A protein surface rich in methionine, leucine and isoleucine poses a problem of fit. Its side chains offer few directional bonds, so a partner must match their shape while accommodating the polar groups scattered among them. The site considered here is such a surface, formed largely by helices of a tetratricopeptide repeat protein from Chloroflexota, and its partner is a 64-residue minibinder. All structures are computed rather than measured, so every effect on binding should be read as a prediction.

The target sequence is: MASVNWSGMVSAQEFEKLNLAAQAAFEHKDYPDAIRLYQQVLGTINPVEMPAAHAETRNNLSVALLKSGNAQAALEQASGTEQIFSGIRDPQRQAIALGNIAAALVELQRYDEGLEKYQLSADLFKQTGNSEMRSYVLREISVLQMKRGKQVDSLFAMDAALATKGKLNWRESIIKSLVRIIRRMMGSN

The starting binder sequence is: RRNREELRRMLKHMTIAELKQFAVDIAWEVAQRLMNGDSPGVIDIIFELLEELAEVLEEIARRS

The predicted pose of the binder on its target:
């Protein structure tokens, strides 16, 4: 696209104004306003001509919906966006989309589906070298495994998250020592 | 504060699999309190949990 496409976006100025307002509302935890503003941002974007911008806005809307307690709507907004980012070879945004889908699935108590999406997300963050986001997703997997009654898997996911983080504070160091003890107990008599 | 004699009696009646699961449960609770706990007395609770874990691991070791 060599020039500004008026049919793809109402105006760059209107998009920027609304998007900044939506982000500000989200940062101030005003999720009803954030939802309304992100819906307006979507209205400024032609999804055929600017599919990546549209998908990113859908993901932002999905997170606001989830924070406001509407997990089903959050899932609907995030679903399919991961395929858009895969198609343009943006694995980091693909990983973020998968994480958003997973979070919505978990709130809907669809734990096995949520685990699958989180695992794909963590693998993509590993491939892109995003250690901070990979560590975050591994912590979410740890919480999810506890909800599934898989306490050993939960501890191991937490350990993996800490290993990805790098420097550990004293609390985290105690946790890693505990996991080492549990591994020895489980692996030997 | 937990009664140590009562704990030791409970452990002697548990199978090795139950002891290992109990150790996992205690370790998980300590980890959660270390990651999320900011309430007063959390360090005392963690210390008590670590003492319980030591008793469980010692009982497992006695059976080895």
């Amino acid at each position: 696209m060599a020039s500004v496409n008026w049919s793809g976006m109402v105006s760059a100025q209107e998009f920027e104004k609304l998007n900044l307002a939506a982000q500000a509302a989200f940062e101030h935890k005003d999720y009803p306003d954030a939802i309304r503003l992100y819906q307006q941002v979507l209205g400024t974007i032609n999804p055929v001509e600017m599919p990546a911008a549209h998908a990113e806005t859908r993901n932002n809307l999905s997170v606001a919906l989830l924070k406001s307690g509407n997990a089903q709507a959050a899932l609907e907004q995030a679903s399919g966006t991961e395929q858009i980012f895969s198609g343009i070879r943006d694995p980091q945004r693909q990983a973020i989309a998968l994480g958003n889908i997973a979070a919505a699935l978990v709130e809907l108590q669809r734990y096995d589906e949520g685990l699958e999406k989180y695992q794909l997300s963590a693998d993509l963050f590993k491939q892109t070298g995003n250690s901070e986001m990979r560590s975050y997703v591994l912590r979410e997997i740890s919480v999810l495994q506890m909800k599934r009654g898989k306490q050993v898997d939960s501890l191991f996911a937490m350990d993996a998250a800490l290993a990805t983080k790098g420097k550990l504070n004293w609390r985290e160091s105690i946790i890693k020592s505990l996991v080492r003890i549990i591994r020895r107990m489980m692996g030997s008599n | 504060r937990r009664n140590r004699e009562e704990l030791r009696r409970m452990l002697k009646h548990m199978t090795i699999a139950e002891l290992k699961q109990f150790a996992v449960d205690i370790a998980w609770e300590v980890a959660q309190r270390l990651m999320n706990g900011d309430s007063p007395g959390v360090i005392d609770i963690i210390f008590e949990l670590l003492e319980e874990l030591a008793e469980v691991l010692e009982e497992i070791a006695r059976r080895s």

The binder engages the site mainly through its second helix, with support from the third. Each candidate is built on, and compared with, the best design so far, called the working design.

The first candidate, with alanine in place of the binder's Leu34, should bind the target less avidly than the starting design. Leucine lies against the target's Trp170, Arg171, Ile174 and Ile175. Alanine keeps the backbone hydrogen bond to Arg171 and still touches Ile175, but it cannot reach Trp170 or Ile174, and the salt bridge from the binder's Asp38 to Arg171 also disappears. The shorter side chain probably leaves a hydrophobic patch uncovered. Leucine stays.

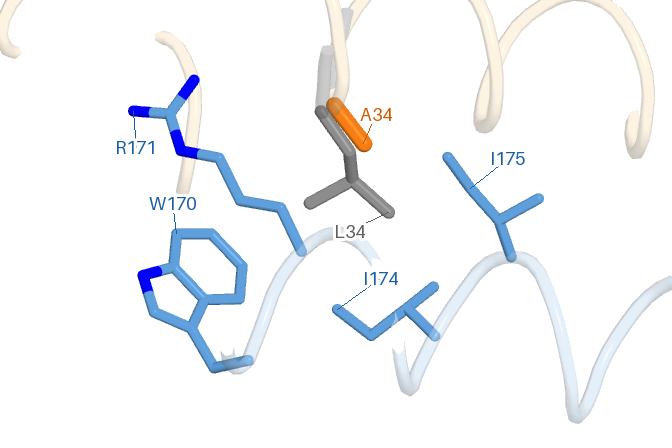
Alanine in place of Leu34 beside the target's Trp170, Arg171, Ile174 and Ile175, with the old side chain gray, the new one orange and the target's residues blue. The close-ups each come from a single predicted structure, whose polar contacts are dashed; the text follows the consensus of the predictions, so the two can differ.

With arginine in place of Lys20, on the second helix, the predicted direction of binding is downward. Both residues rest against the target's Met185, and both carry a positive charge on a long aliphatic stem. The contacts do not explain the loss, and lysine is kept.

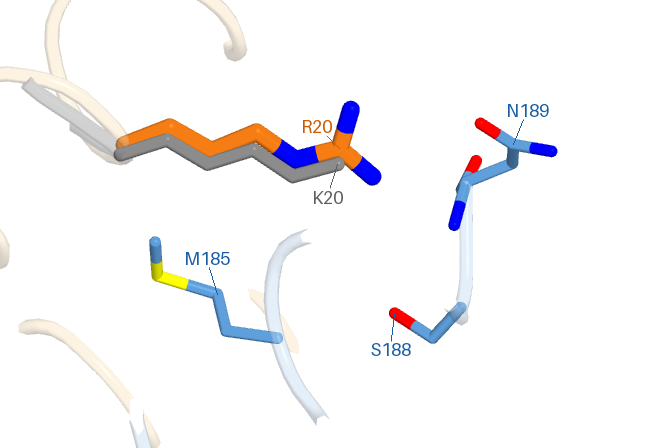
Arginine in place of Lys20, near the target's Met185, Ser188 and Asn189.

If the binder acquires serine in place of Asp25, on the same helix, the complex is expected to be more stable. Either residue forms a hydrogen bond with the target's Gln151, so the gain does not come from a new partner. One possibility is that a small hydroxyl makes this bond at a lower cost in shed water than a charged carboxylate does. Ser25 enters the working design.

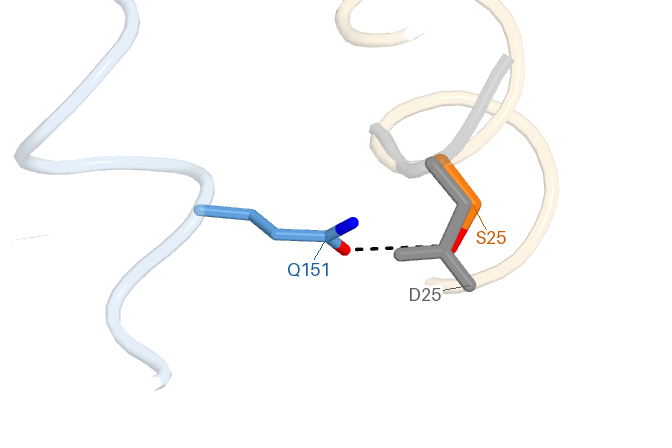
Serine in place of Asp25, with the target's Gln151.

Methionine in place of Leu53, on the third helix, leaves predicted binding about where it was. Leucine only grazes the target's Leu178, and methionine brushes Leu178 and Ile182 just as lightly. Exchanging one nonpolar side chain for another seems to matter little at such a distance, and the replacement is not adopted.

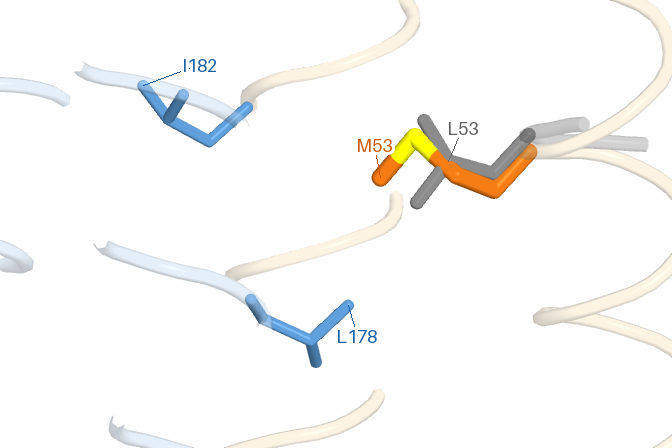
Methionine in place of Leu53, near the target's Leu178 and Ile182.

The variant with isoleucine in place of Val24 is thought to be about as able to bind as the working design. Valine sits on the second helix against the target's Gln151, Val152 and Ile182. Isoleucine keeps Gln151 and Val152 but exchanges Ile182 for Met185, which suggests that the added carbon redistributes the packing without improving it. Valine remains.

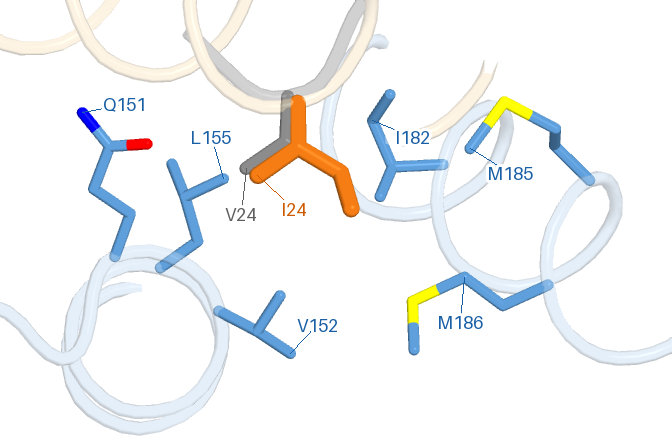
Isoleucine in place of Val24, among the target's Gln151, Val152, Leu155, Ile182, Met185 and Met186.

The mutant with isoleucine in place of Val30, further along that helix, should bind much as the working design does. Both branched side chains lean on the target's Leu178, and the longer one finds no additional partner. The working design is unchanged.

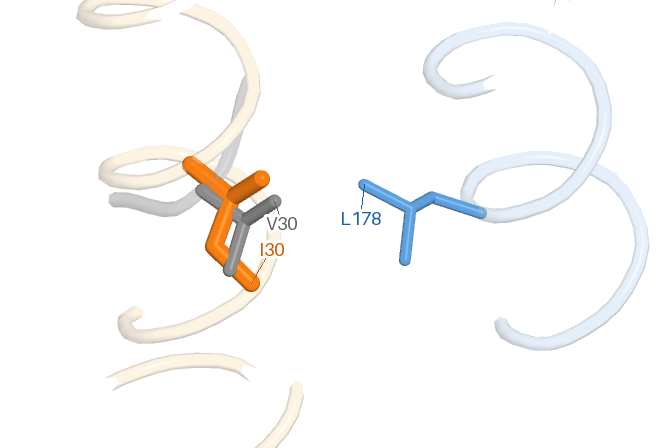
Isoleucine in place of Val30, against the target's Leu178.

For histidine in place of Trp28 together with phenylalanine in place of Asn36, the computed trend in binding is upward. Histidine preserves tryptophan's contacts with the target's Met146, Gln151 and Leu155, while its smaller, more polar ring adds a hydrogen bond to Ser154. At the end of the second helix, asparagine has no lasting partner, whereas phenylalanine reaches the target's Val143. The salt bridge between the binder's Asp38 and the target's Arg171 is lost. The new hydrogen bond and the new nonpolar contact are both plausible sources of the gain, but neither replacement is tested alone. Both are carried forward.

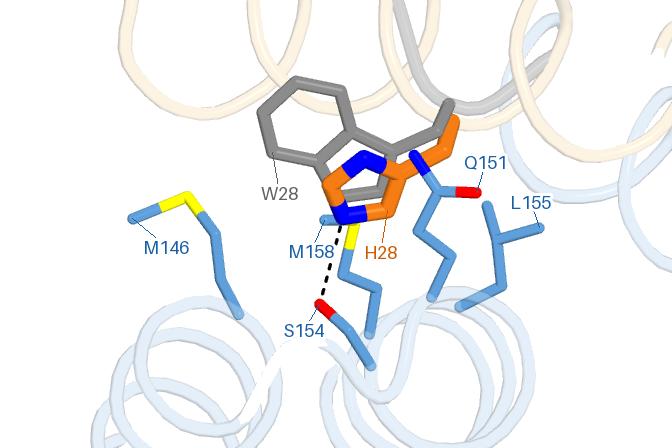
Histidine in place of Trp28, among the target's Met146, Gln151, Ser154, Leu155 and Met158.

Assuming this updated binder takes alanine in place of Leu34, the modelled complex becomes less stable. As before, alanine touches the target's Arg171 and Ile175 but gives up Trp170 and Ile174. This time there is no Asp38 salt bridge to lose, which strengthens the inference that leucine's own packing is what matters. Leu34 is retained.

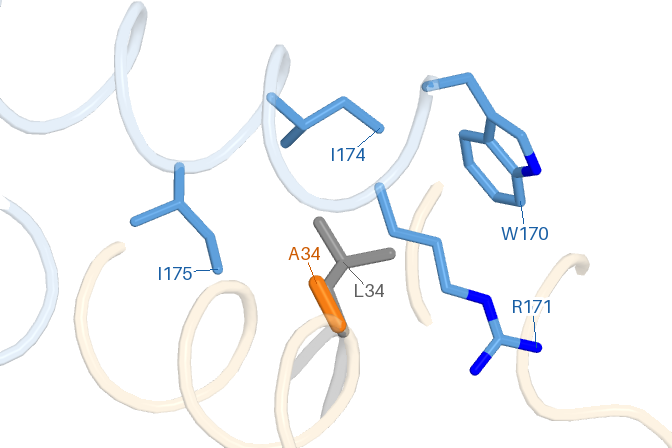
Alanine in place of Leu34, facing the target's Trp170, Arg171, Ile174 and Ile175.

Tryptophan in place of Ala31, within the second helix, shifts predicted binding very unfavorably. Alanine fits against the target's Met158 and Ile175. The indole keeps these neighbors and adds Ser142, Met146 and Leu155, and the binder's Leu57 gains contact with the target's Met185. However, the binder's Met35 loses the target's Met158 and Leu162, and its Phe36 loses Val143. The large ring apparently props the end of the helix away from the site, so its own extra contacts come at the expense of established ones. Alanine stays.

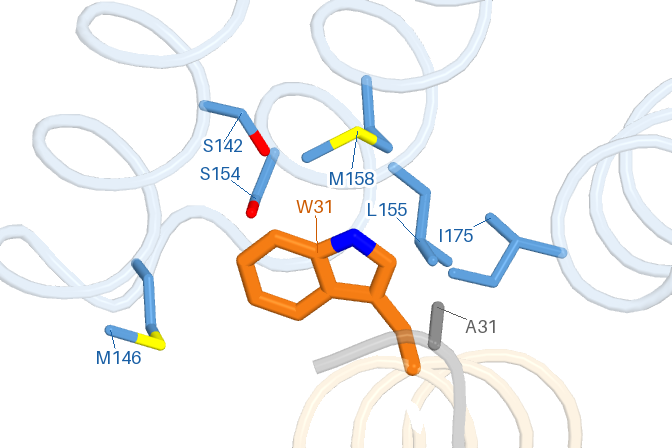
Tryptophan in place of Ala31, among the target's Ser142, Met146, Ser154, Leu155, Met158 and Ile175.

A candidate with threonine in place of Ser25 and aspartate in place of Leu34 is predicted to be far less able to bind. Threonine does not maintain serine's hydrogen bond to the target's Gln151. Aspartate forms a salt bridge and a backbone hydrogen bond with Arg171 and still touches Ile175, but it abandons Trp170 and Ile174. Elsewhere, the binder's Ala27 picks up the target's Leu178. A carboxylate is probably a poor substitute for leucine on this largely nonpolar patch, even with a charged partner, although the loss cannot be divided between the two replacements. Neither is kept.

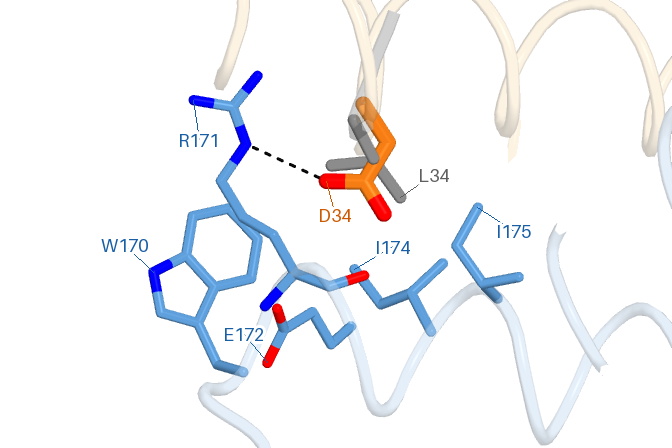
Aspartate in place of Leu34, near the target's Trp170, Arg171, Glu172, Ile174 and Ile175.

With phenylalanine in place of Met35, late in the second helix, the binder should hold the target about as avidly as before. The ring keeps methionine's contacts with the target's Met158, Leu162 and Ile175 and adds Arg139, while the binder's Ala31 loses touch with Met158. Gain and loss may roughly cancel, and methionine is left in place.

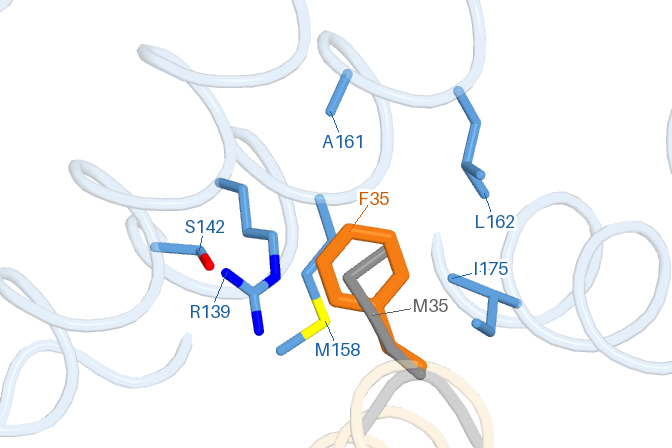
Phenylalanine in place of Met35, among the target's Arg139, Ser142, Met158, Ala161, Leu162 and Ile175.

For tryptophan in place of Leu34, predicted binding turns steeply downward. Leucine is well seated against the target's Trp170, Arg171, Ile174 and Ile175, whereas the variant yields no reliable bound arrangement from which to read contacts. The indole may simply be too large. Taken with the alanine results, this suggests that the position needs a nonpolar side chain of intermediate size, and leucine remains.

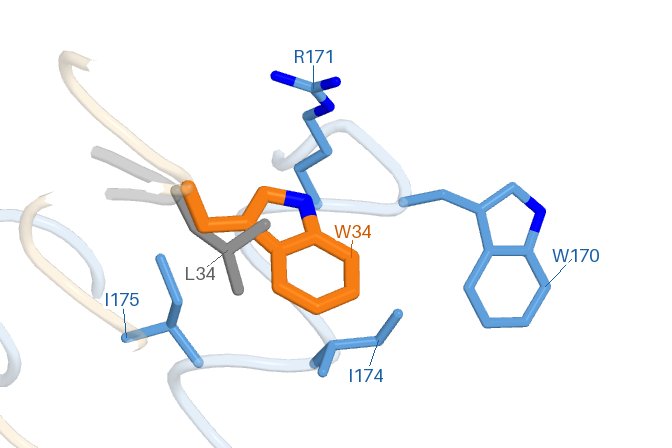
Tryptophan in place of Leu34, with the target's Trp170, Arg171, Ile174 and Ile175.

Should the binder acquire arginine in place of Leu53, the complex is expected to be far less stable. Leucine's slight contact with the target's Leu178 hardly accounts for this, and the variant cannot be placed on the target with confidence. Since methionine is tolerated here, the charge may be at fault, either by approaching the nonpolar interface or by disturbing the packing of the binder's own helices. The replacement is discarded.

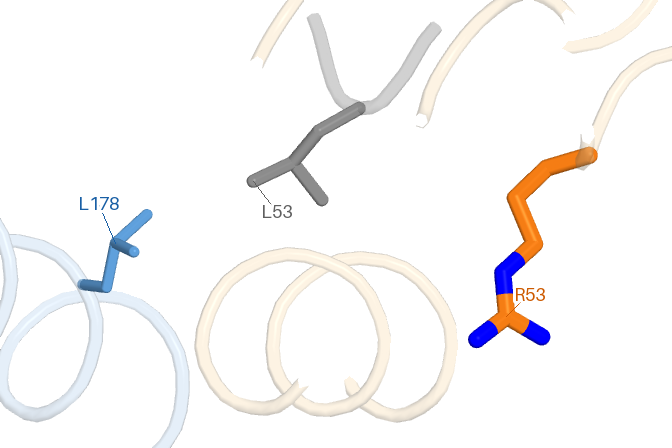
Arginine in place of Leu53 near the target's Leu178, with the variant laid onto the earlier design's pose.

Phenylalanine in place of Val24, combined with serine in place of Ala27, moves computed binding sharply in the unfavorable direction. In the working design, valine meets the target's Val152 and Ile182, and alanine, a helical turn away, also meets Ile182. No trustworthy model of the variant complex emerges. The ring may crowd a space that accepts valine or isoleucine, or the hydroxyl may be ill suited to a nonpolar neighbor, but these explanations cannot be separated. Both original residues stay.

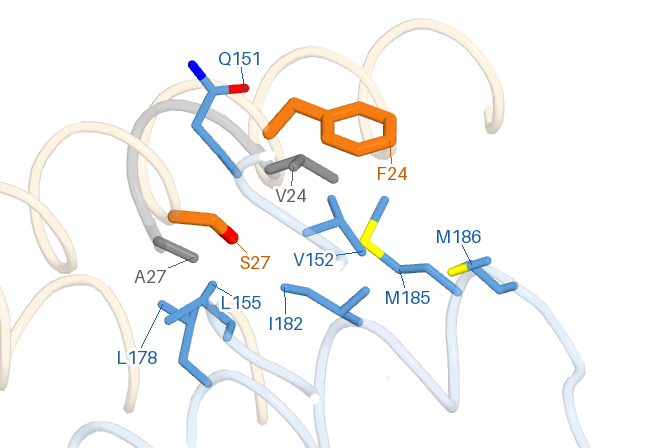
Phenylalanine in place of Val24 and serine in place of Ala27, near the target's Gln151, Val152, Leu155, Leu178, Ile182, Met185 and Met186.

Methionine in place of Gln32, on the second helix, is thought to leave the binder better able to bind. Glutamine touches the target's Met146, and methionine keeps that contact while extending to Met158. A flexible thioether probably suits these methionines better than an amide, whose hydrogen-bonding groups they satisfy poorly. The replacement is adopted.

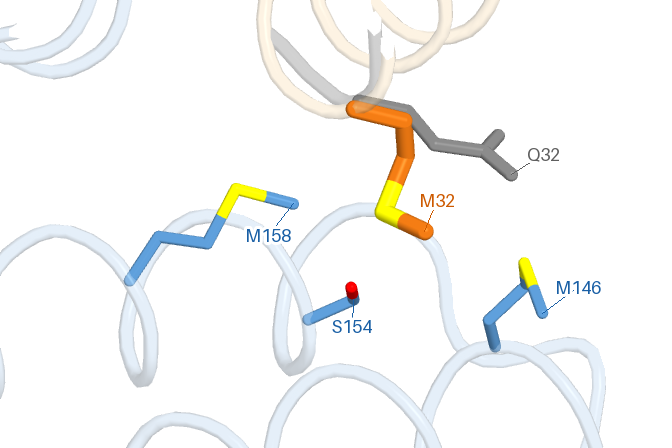
Methionine in place of Gln32, beside the target's Met146, Ser154 and Met158.

This candidate is the best overall. It differs from the start by Ser25, His28, Met32 and Phe36, its interface is modelled with confidence, and it is predicted to bind far better than the starting design.

Its sequence is: RRNREELRRMLKHMTIAELKQFAVSIAHEVAMRLMFGDSPGVIDIIFELLEELAEVLEEIARRS

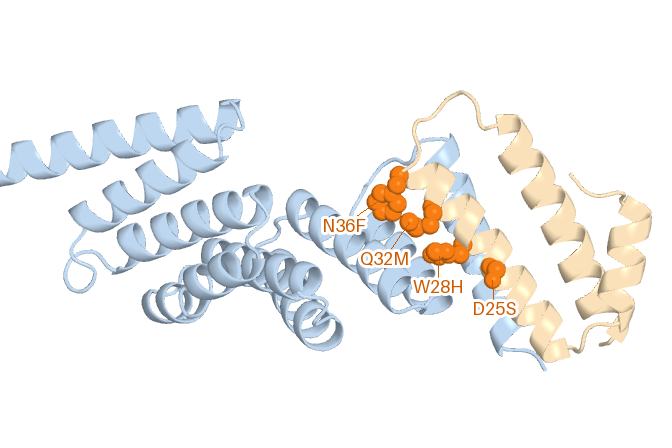
The whole final complex, with the target pale blue, the binder pale orange and the side chains that differ from the start as orange spheres.

For this target, the predictions favor a binder whose second helix presents nonpolar side chains of well-matched size. Leucine at binder position 34 covers the target's Trp170, Ile174 and Ile175, and position 31 is best left small against Met158 and Ile175. Position 32 favors methionine against Met146 and Met158, while position 35 accepts methionine or phenylalanine. Valine or isoleucine serves at positions 24 and 30, and lysine is preferred to arginine at 20. On the third helix, Ile43, Leu57 and Ile60 rest on the target's Trp170, Ile181 and Met185, though none is varied here.

Polar side chains are favored where they meet polar partners, as with the binder's Ser25 at the target's Gln151. His28 at the target's Ser154 and Phe36 at its Val143 are supported only as a pair. The predictions argue against shrinking Leu34, placing tryptophan at 31 or 34, and introducing arginine at 53. They also disfavor threonine at 25 combined with aspartate at 34, despite the salt bridge gained, and phenylalanine at 24 combined with serine at 27. An added contact appears to help only when the surrounding nonpolar packing survives.